The target was the DNA-binding HxlR family transcriptional regulator from Methanococcus maripaludis.

Target sequence: MLINLLSKKHVKEIMTFLNESGEVHYSMIQKSLKINKGTLSSLLLLLIENEIVEKRKDETDGDEGLIKTFYYLTEYGKDVMGLFELEKALENRDNK

Starting binder sequence: SLNPAQQRRKRRLEKEFIHAVRGPVAPGLARLTASTDRVLVEGEGSVRDALAELRRFLAYLERADRAGMRALANDDLDAFEAVIRGLQ

Co-folded model of the target and the binder:
């Protein structure tokens, strides 16, 4: 469920990265955030099951025999990030 | 412990729960964005009050999510459906 998922290590970090980067390949997420492959795959699956993230397979002929999977936030995922962005902005002002 | 019909009901209710919890998120974000902009951009009102309002909304979402999780942990689909209906 949403709140339990958001409490897991790396979840907000992954969502923040996708929110800033848009649609990205699996390896870019892994390399940029330095998250263990098994852990990243597990968290992406949970995010997809909760409709926060969606995936798209690139089936173009540009690189035959290689299928790339791209990940991005859904509109729901963007709305959730919007709440945390408001909180961060208010916390920053409150602390200054 | 759940038979095939109950498993189908569980999967349906899980999807309904995600949508039920999702329902207030977009309107809540719109309202809280306006409250935040009034404080941060227009200089009207209290930063602390805006933050408290936002945190009350997040706590509301958390309470709903916890109630649903407890019902699912017990395989109590009637209780889970009651949580979903209470959100709507």

All structures and outcomes were computed rather than measured, so every statement about binding is a prediction from a modeled interface.

Trial 1 made the replacements V47P and R55I in binder helix 2 and was predicted to weaken binding, so the starting design remained the baseline. Val47 had rested against target Leu90, Arg93 and Asp94, whereas proline reached only Arg93. Isoleucine lost the salt bridges from Arg55 to target Glu87 and Glu91. Reduced packing and lost charge pairing may both have contributed.

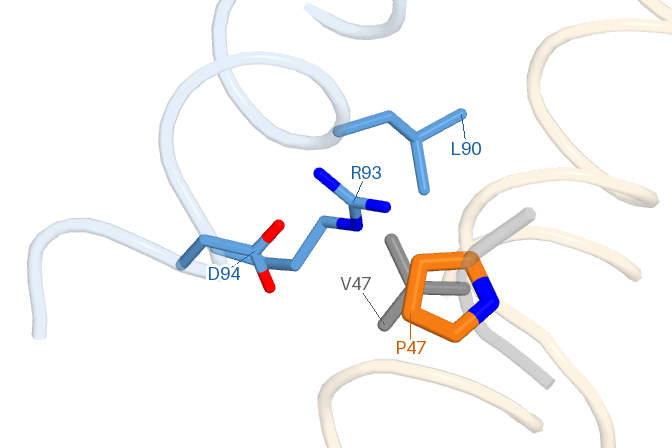
V47P beside target Leu90, Arg93 and Asp94, with the old side chain gray, the new one orange and target residues blue. The close-ups each come from a single predicted structure, whose polar contacts are dashed; the text goes by what most predictions agree on, which may be fewer bonds.

Trial 2, L40Q with R55E, gave a large predicted loss. Leu40 in binder helix 1 had covered target Ala89, Leu90 and Arg93, with a backbone hydrogen bond to Arg93. The variant could not be placed reliably, but glutamine probably suited this largely nonpolar patch poorly, and Glu55 may have been repelled by target Glu87 and Glu91.

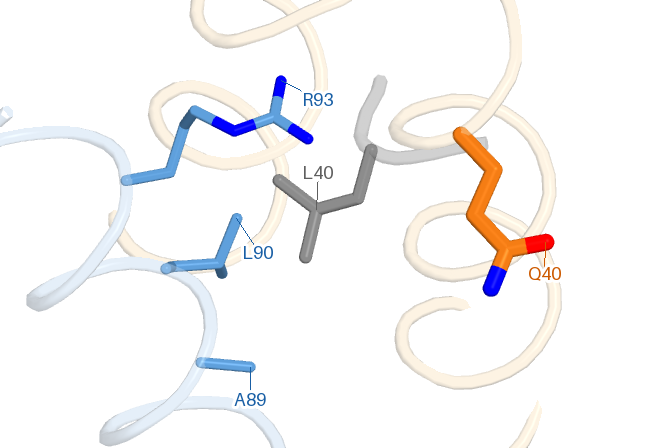
L40Q, overlaid on the baseline pose, with target Ala89, Leu90 and Arg93.

In trial 3, T36V and L58F left predicted binding about the same and were not kept. In binder helix 1, Val36 met target Leu86 and Leu90 just as threonine had. In helix 2, Phe58 retained target Leu83 and also reached Phe84, without evident net benefit.

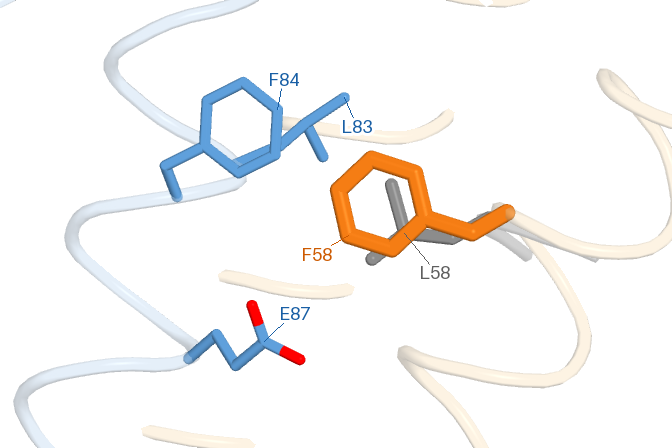
L58F with target Leu83, Phe84 and Glu87.

Trial 4 combined V25L, L51H, L61Y and D65L and was strongly disfavored by the calculation. In the baseline, binder Val25 lay against target Tyr76 and Asp79, Leu51 against Glu87, Leu90 and Glu91, and Leu61 just within reach of Ile3 and Leu83. Binder Asp65 hydrogen-bonded to the target backbone at Leu2 and Asn4, which a leucine side chain cannot do. That was one plausible cause, although the variant's placement was uncertain.

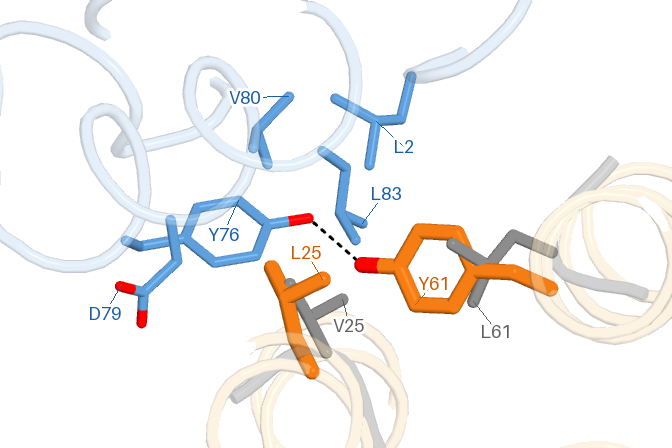
V25L and L61Y with target Leu2, Tyr76, Asp79, Val80 and Leu83.

Trial 5 introduced R22G and L40H in helix 1 and was far inferior by the score. No dependable binding geometry emerged. Glycine removed the side chain that had leaned on target Tyr76 and may have loosened the helix, while histidine offered a polar ring where leucine had fitted against target Ala89 and Leu90.

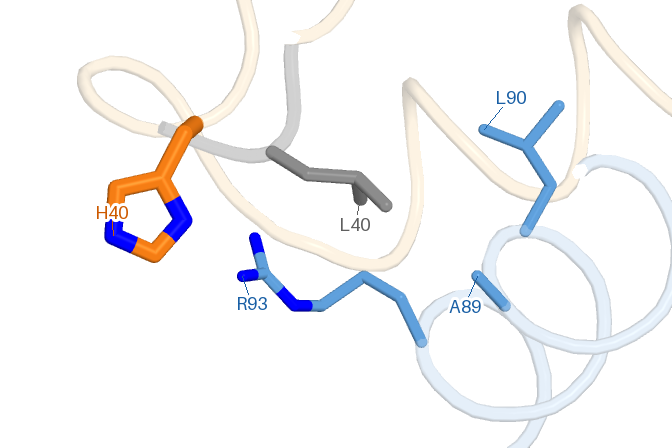
L40H, superposed on the baseline pose, with target Ala89, Leu90 and Arg93.

In trial 6, K15M and L29A in helix 1 were predicted to destabilize the complex greatly. Binder Lys15 had no persistent target contact, whereas Leu29 nestled among target Asp79, Gly82, Leu83 and Leu86. Shortening it probably left the hollow over Gly82 unfilled, though no reliable model was available to confirm this.

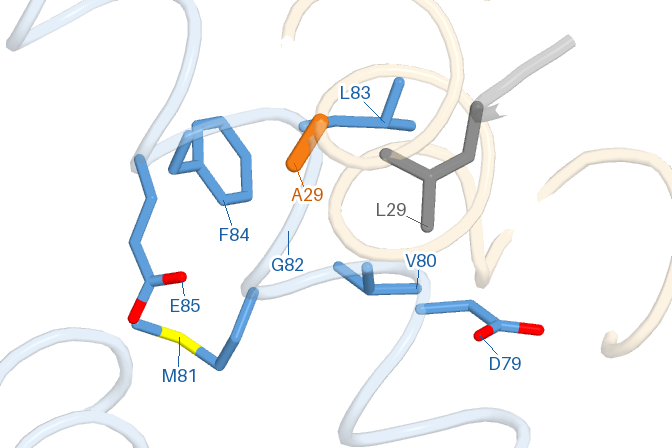
L29A, overlaid on the baseline pose, with target Asp79 through Glu85.

Trial 7 paired R22H with L40E and was predicted to weaken binding severely. The binder's position was left unresolved. Histidine may not have matched arginine's reach to target Tyr76, and glutamate brought a charge toward target Ala89 and Leu90, for which nearby Arg93 apparently could not compensate. Like the earlier polar replacements of binder Leu40, this one was not tested alone.

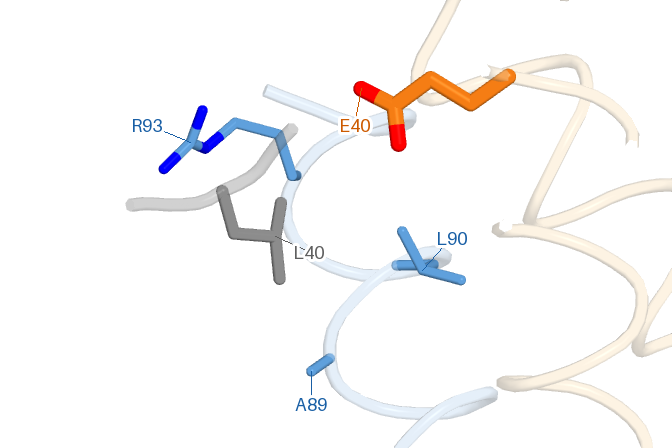
L40E, superposed on the baseline pose, with target Ala89, Leu90 and Arg93.

Trial 8, comprising F17W, L51F, L54T and F57A, produced a large predicted loss. Binder Leu54 had contacted target Leu86 and Glu87, and Phe57 had covered target Leu83, so smaller residues probably thinned the nonpolar face of helix 2. The larger rings at 17 and 51 might have crowded target Met1 and Leu90, respectively, but the modeled arrangement was too uncertain to tell.

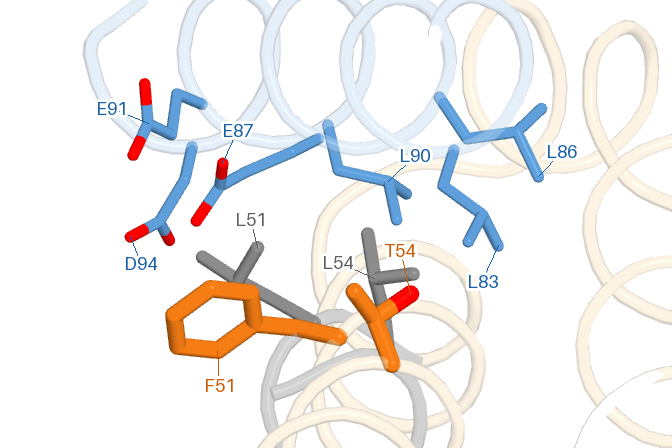
L51F and L54T, overlaid on the baseline pose, with target Leu83, Leu86, Glu87, Leu90, Glu91 and Asp94.

Trial 9 placed R48K, L54E, L61V and D65K in helix 2 and was heavily disfavored by the calculation. With no trustworthy pose, the reasons could only be inferred. Binder Glu54 would put a negative charge beside target Leu86 and Glu87, and Lys65 could not accept backbone hydrogen bonds as aspartate can. The other replacements altered the salt-bridge partner of target Asp94 and shortened a side chain near target Ile3.

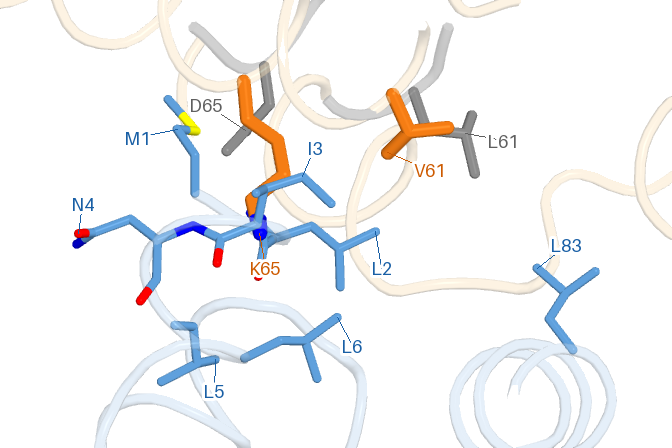
D65K and L61V, superposed on the baseline pose, with target Met1 through Leu6 and Leu83.

In trial 10, V47Y with D65R was inferior by the score, leaving the starting design as the baseline. Binder Tyr47 kept target Arg93 and Asp94 but lost Leu90, as proline had. Binder Arg65 still lay against target Met1 but gave up the backbone hydrogen bonds to Leu2 and Asn4, suggesting that the target's N-terminus preferred a short hydrogen-bond acceptor.

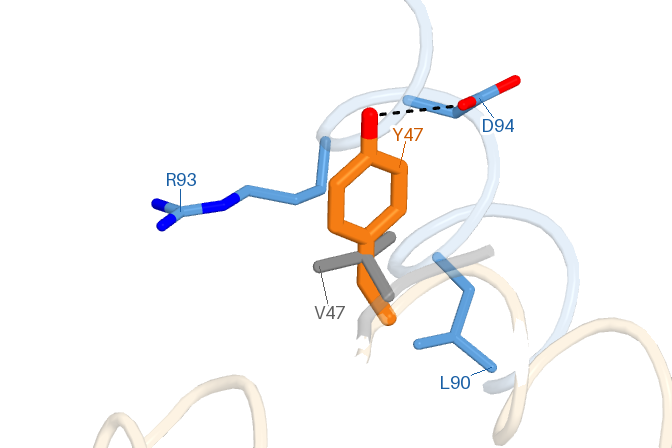
V47Y with target Leu90, Arg93 and Asp94.

Trial 11, H19R with G68A, was predicted to strengthen binding and became the baseline. Binder His19 had grazed target Glu51, and Arg19 made no lasting contact in this model, while Ala68 gained a marginal touch on target Met1. These contacts explained little. Alanine may have steadied helix 2, since it favors helices more than glycine does.

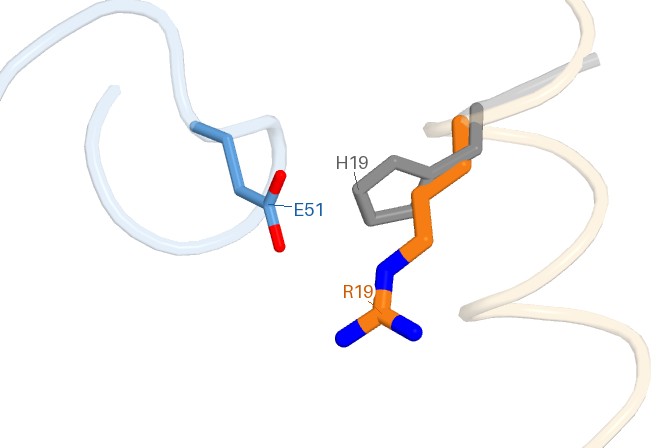
H19R with target Glu51.

Trial 12 added A26H, P27R, L58F and M69L for a predicted gain, and all four entered the baseline. In binder helix 1, His26 turned a faint contact with target Asp79 into a hydrogen bond, while position 27 stayed off the interface. In helix 2, Phe58 again reached target Phe84, and Leu69 kept target Met1 but lost Asn4. Binder Ala68 settled against Met1 as binder Leu72 left it. The hydrogen bond or the removal of a helical proline may have helped, but neither was isolated.

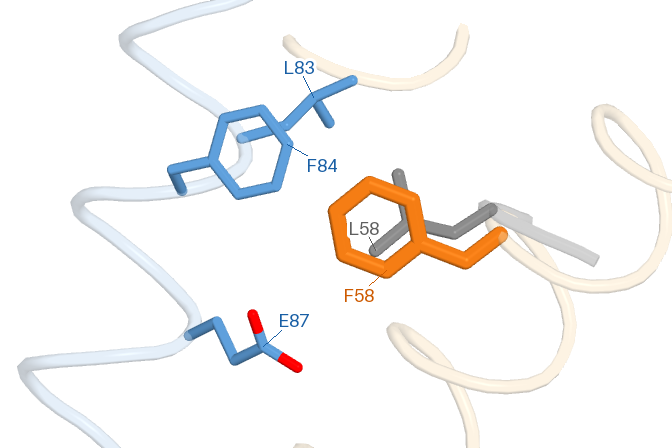
L58F beside target Leu83, Phe84 and Glu87.

In trial 13, R8E, V21L, T36I and L69E were about level with the baseline by the score and were not retained. Binder position 8 remained out of contact, Leu21 packed against target Leu2, and Ile36 kept target Leu86 and Leu90. Binder Glu69 added a hydrogen bond to the backbone of target Met1, but Asp65 lost its bond to target Asn4, so the effects may have cancelled.

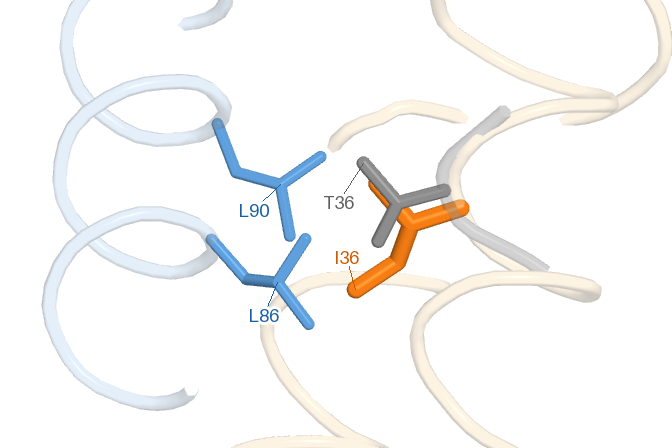
T36I with target Leu86 and Leu90.

Trial 14 tested V21L, V25I, L29F and A52R, with no appreciable predicted change, and the baseline stood. Binder Leu21 reached target Leu2, Ile25 added target Val80, and Phe29 kept the same partners as leucine. Binder Arg52 stayed clear of the target. This face of helix 1 seemed to tolerate larger nonpolar residues without profiting from them.

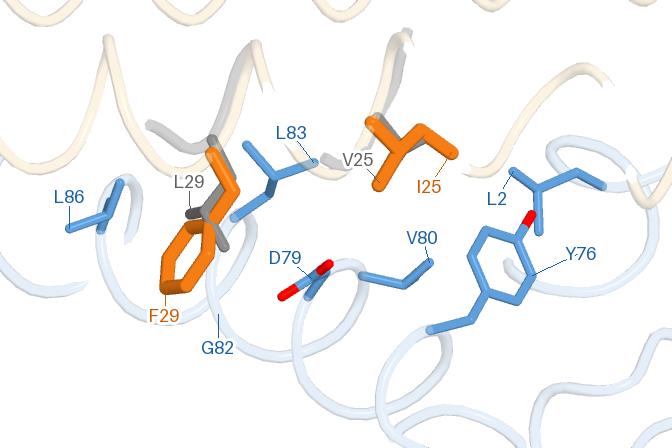
L29F and V25I with target Leu2, Tyr76, Asp79, Val80, Gly82, Leu83 and Leu86.

Trial 15 made R48K, A50Y, L51I and R55E in helix 2 and was predicted to destabilize the complex. Position 48 had no steady partner in either this baseline or the variant. Binder Tyr50 and Ile51 both lost target Leu90, while Glu55 touched it and exchanged the salt bridges to target Glu87 and Glu91 for one to Arg93. Contacts also moved elsewhere, suggesting that added bulk and reversed charge had shifted the helices.

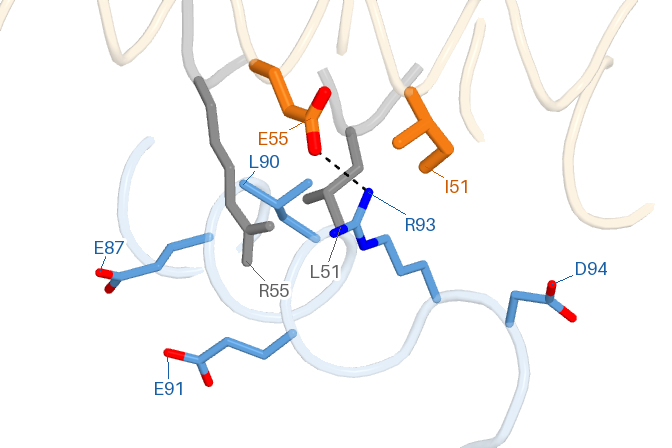
L51I and R55E with target Glu87, Leu90, Glu91, Arg93 and Asp94.

In trial 16, R48K, L54P, D65E and L69N were far inferior by the score. Binder Pro54 lost target Leu86 and only brushed Glu87, and Glu65 kept backbone hydrogen bonds to target Leu2 and Ile3 but not Asn4. Contacts at 48 and 69 were unchanged. Binder Leu29 also lost target Leu86, and Arg55 its salt bridge to target Glu87, consistent with proline distorting helix 2.

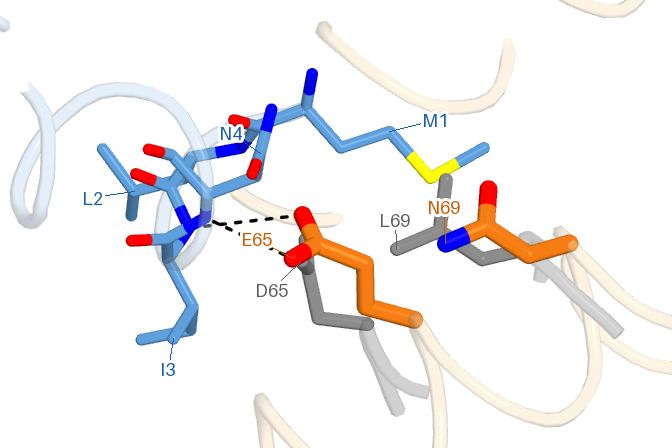
D65E and L69N with target Met1, Leu2, Ile3 and Asn4.

The best design by prediction came from trial 12 and carried H19R, A26H, P27R, L58F, G68A and M69L.

Final binder sequence: SLNPAQQRRKRRLEKEFIRAVRGPVHRGLARLTASTDRVLVEGEGSVRDALAELRRFFAYLERADRAALRALANDDLDAFEAVIRGLQ

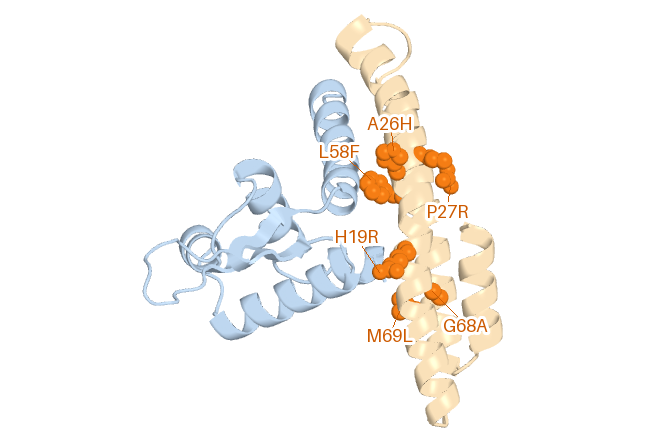
The final complex, with the target pale blue, the binder pale orange and side chains that differ from the start as orange spheres.

Overall, the predictions favored two helices presenting a nonpolar face to target Leu83, Leu86 and Leu90. On the binder, this meant leucine at 40, 51 and 54, leucine or phenylalanine at 29 and 58, phenylalanine at 57, and compact residues at 47 and 50. Polar contacts bordered that face in the best model: binder Asp65 bonded to the target backbone from Leu2 to Asn4, Arg55 paired with target Glu87 and Glu91, His26 with target Asp79, and Arg19 and Arg22 with target Glu51. Binder Phe17, Ala68, Leu69 and Phe80 surrounded target Met1.

Although the replacements were always tested in groups, the predictions argued against polar residues at binder positions 40 and 54, truncation at 29 or 57, proline at contact positions in helix 2, and giving up Arg55 or Asp65.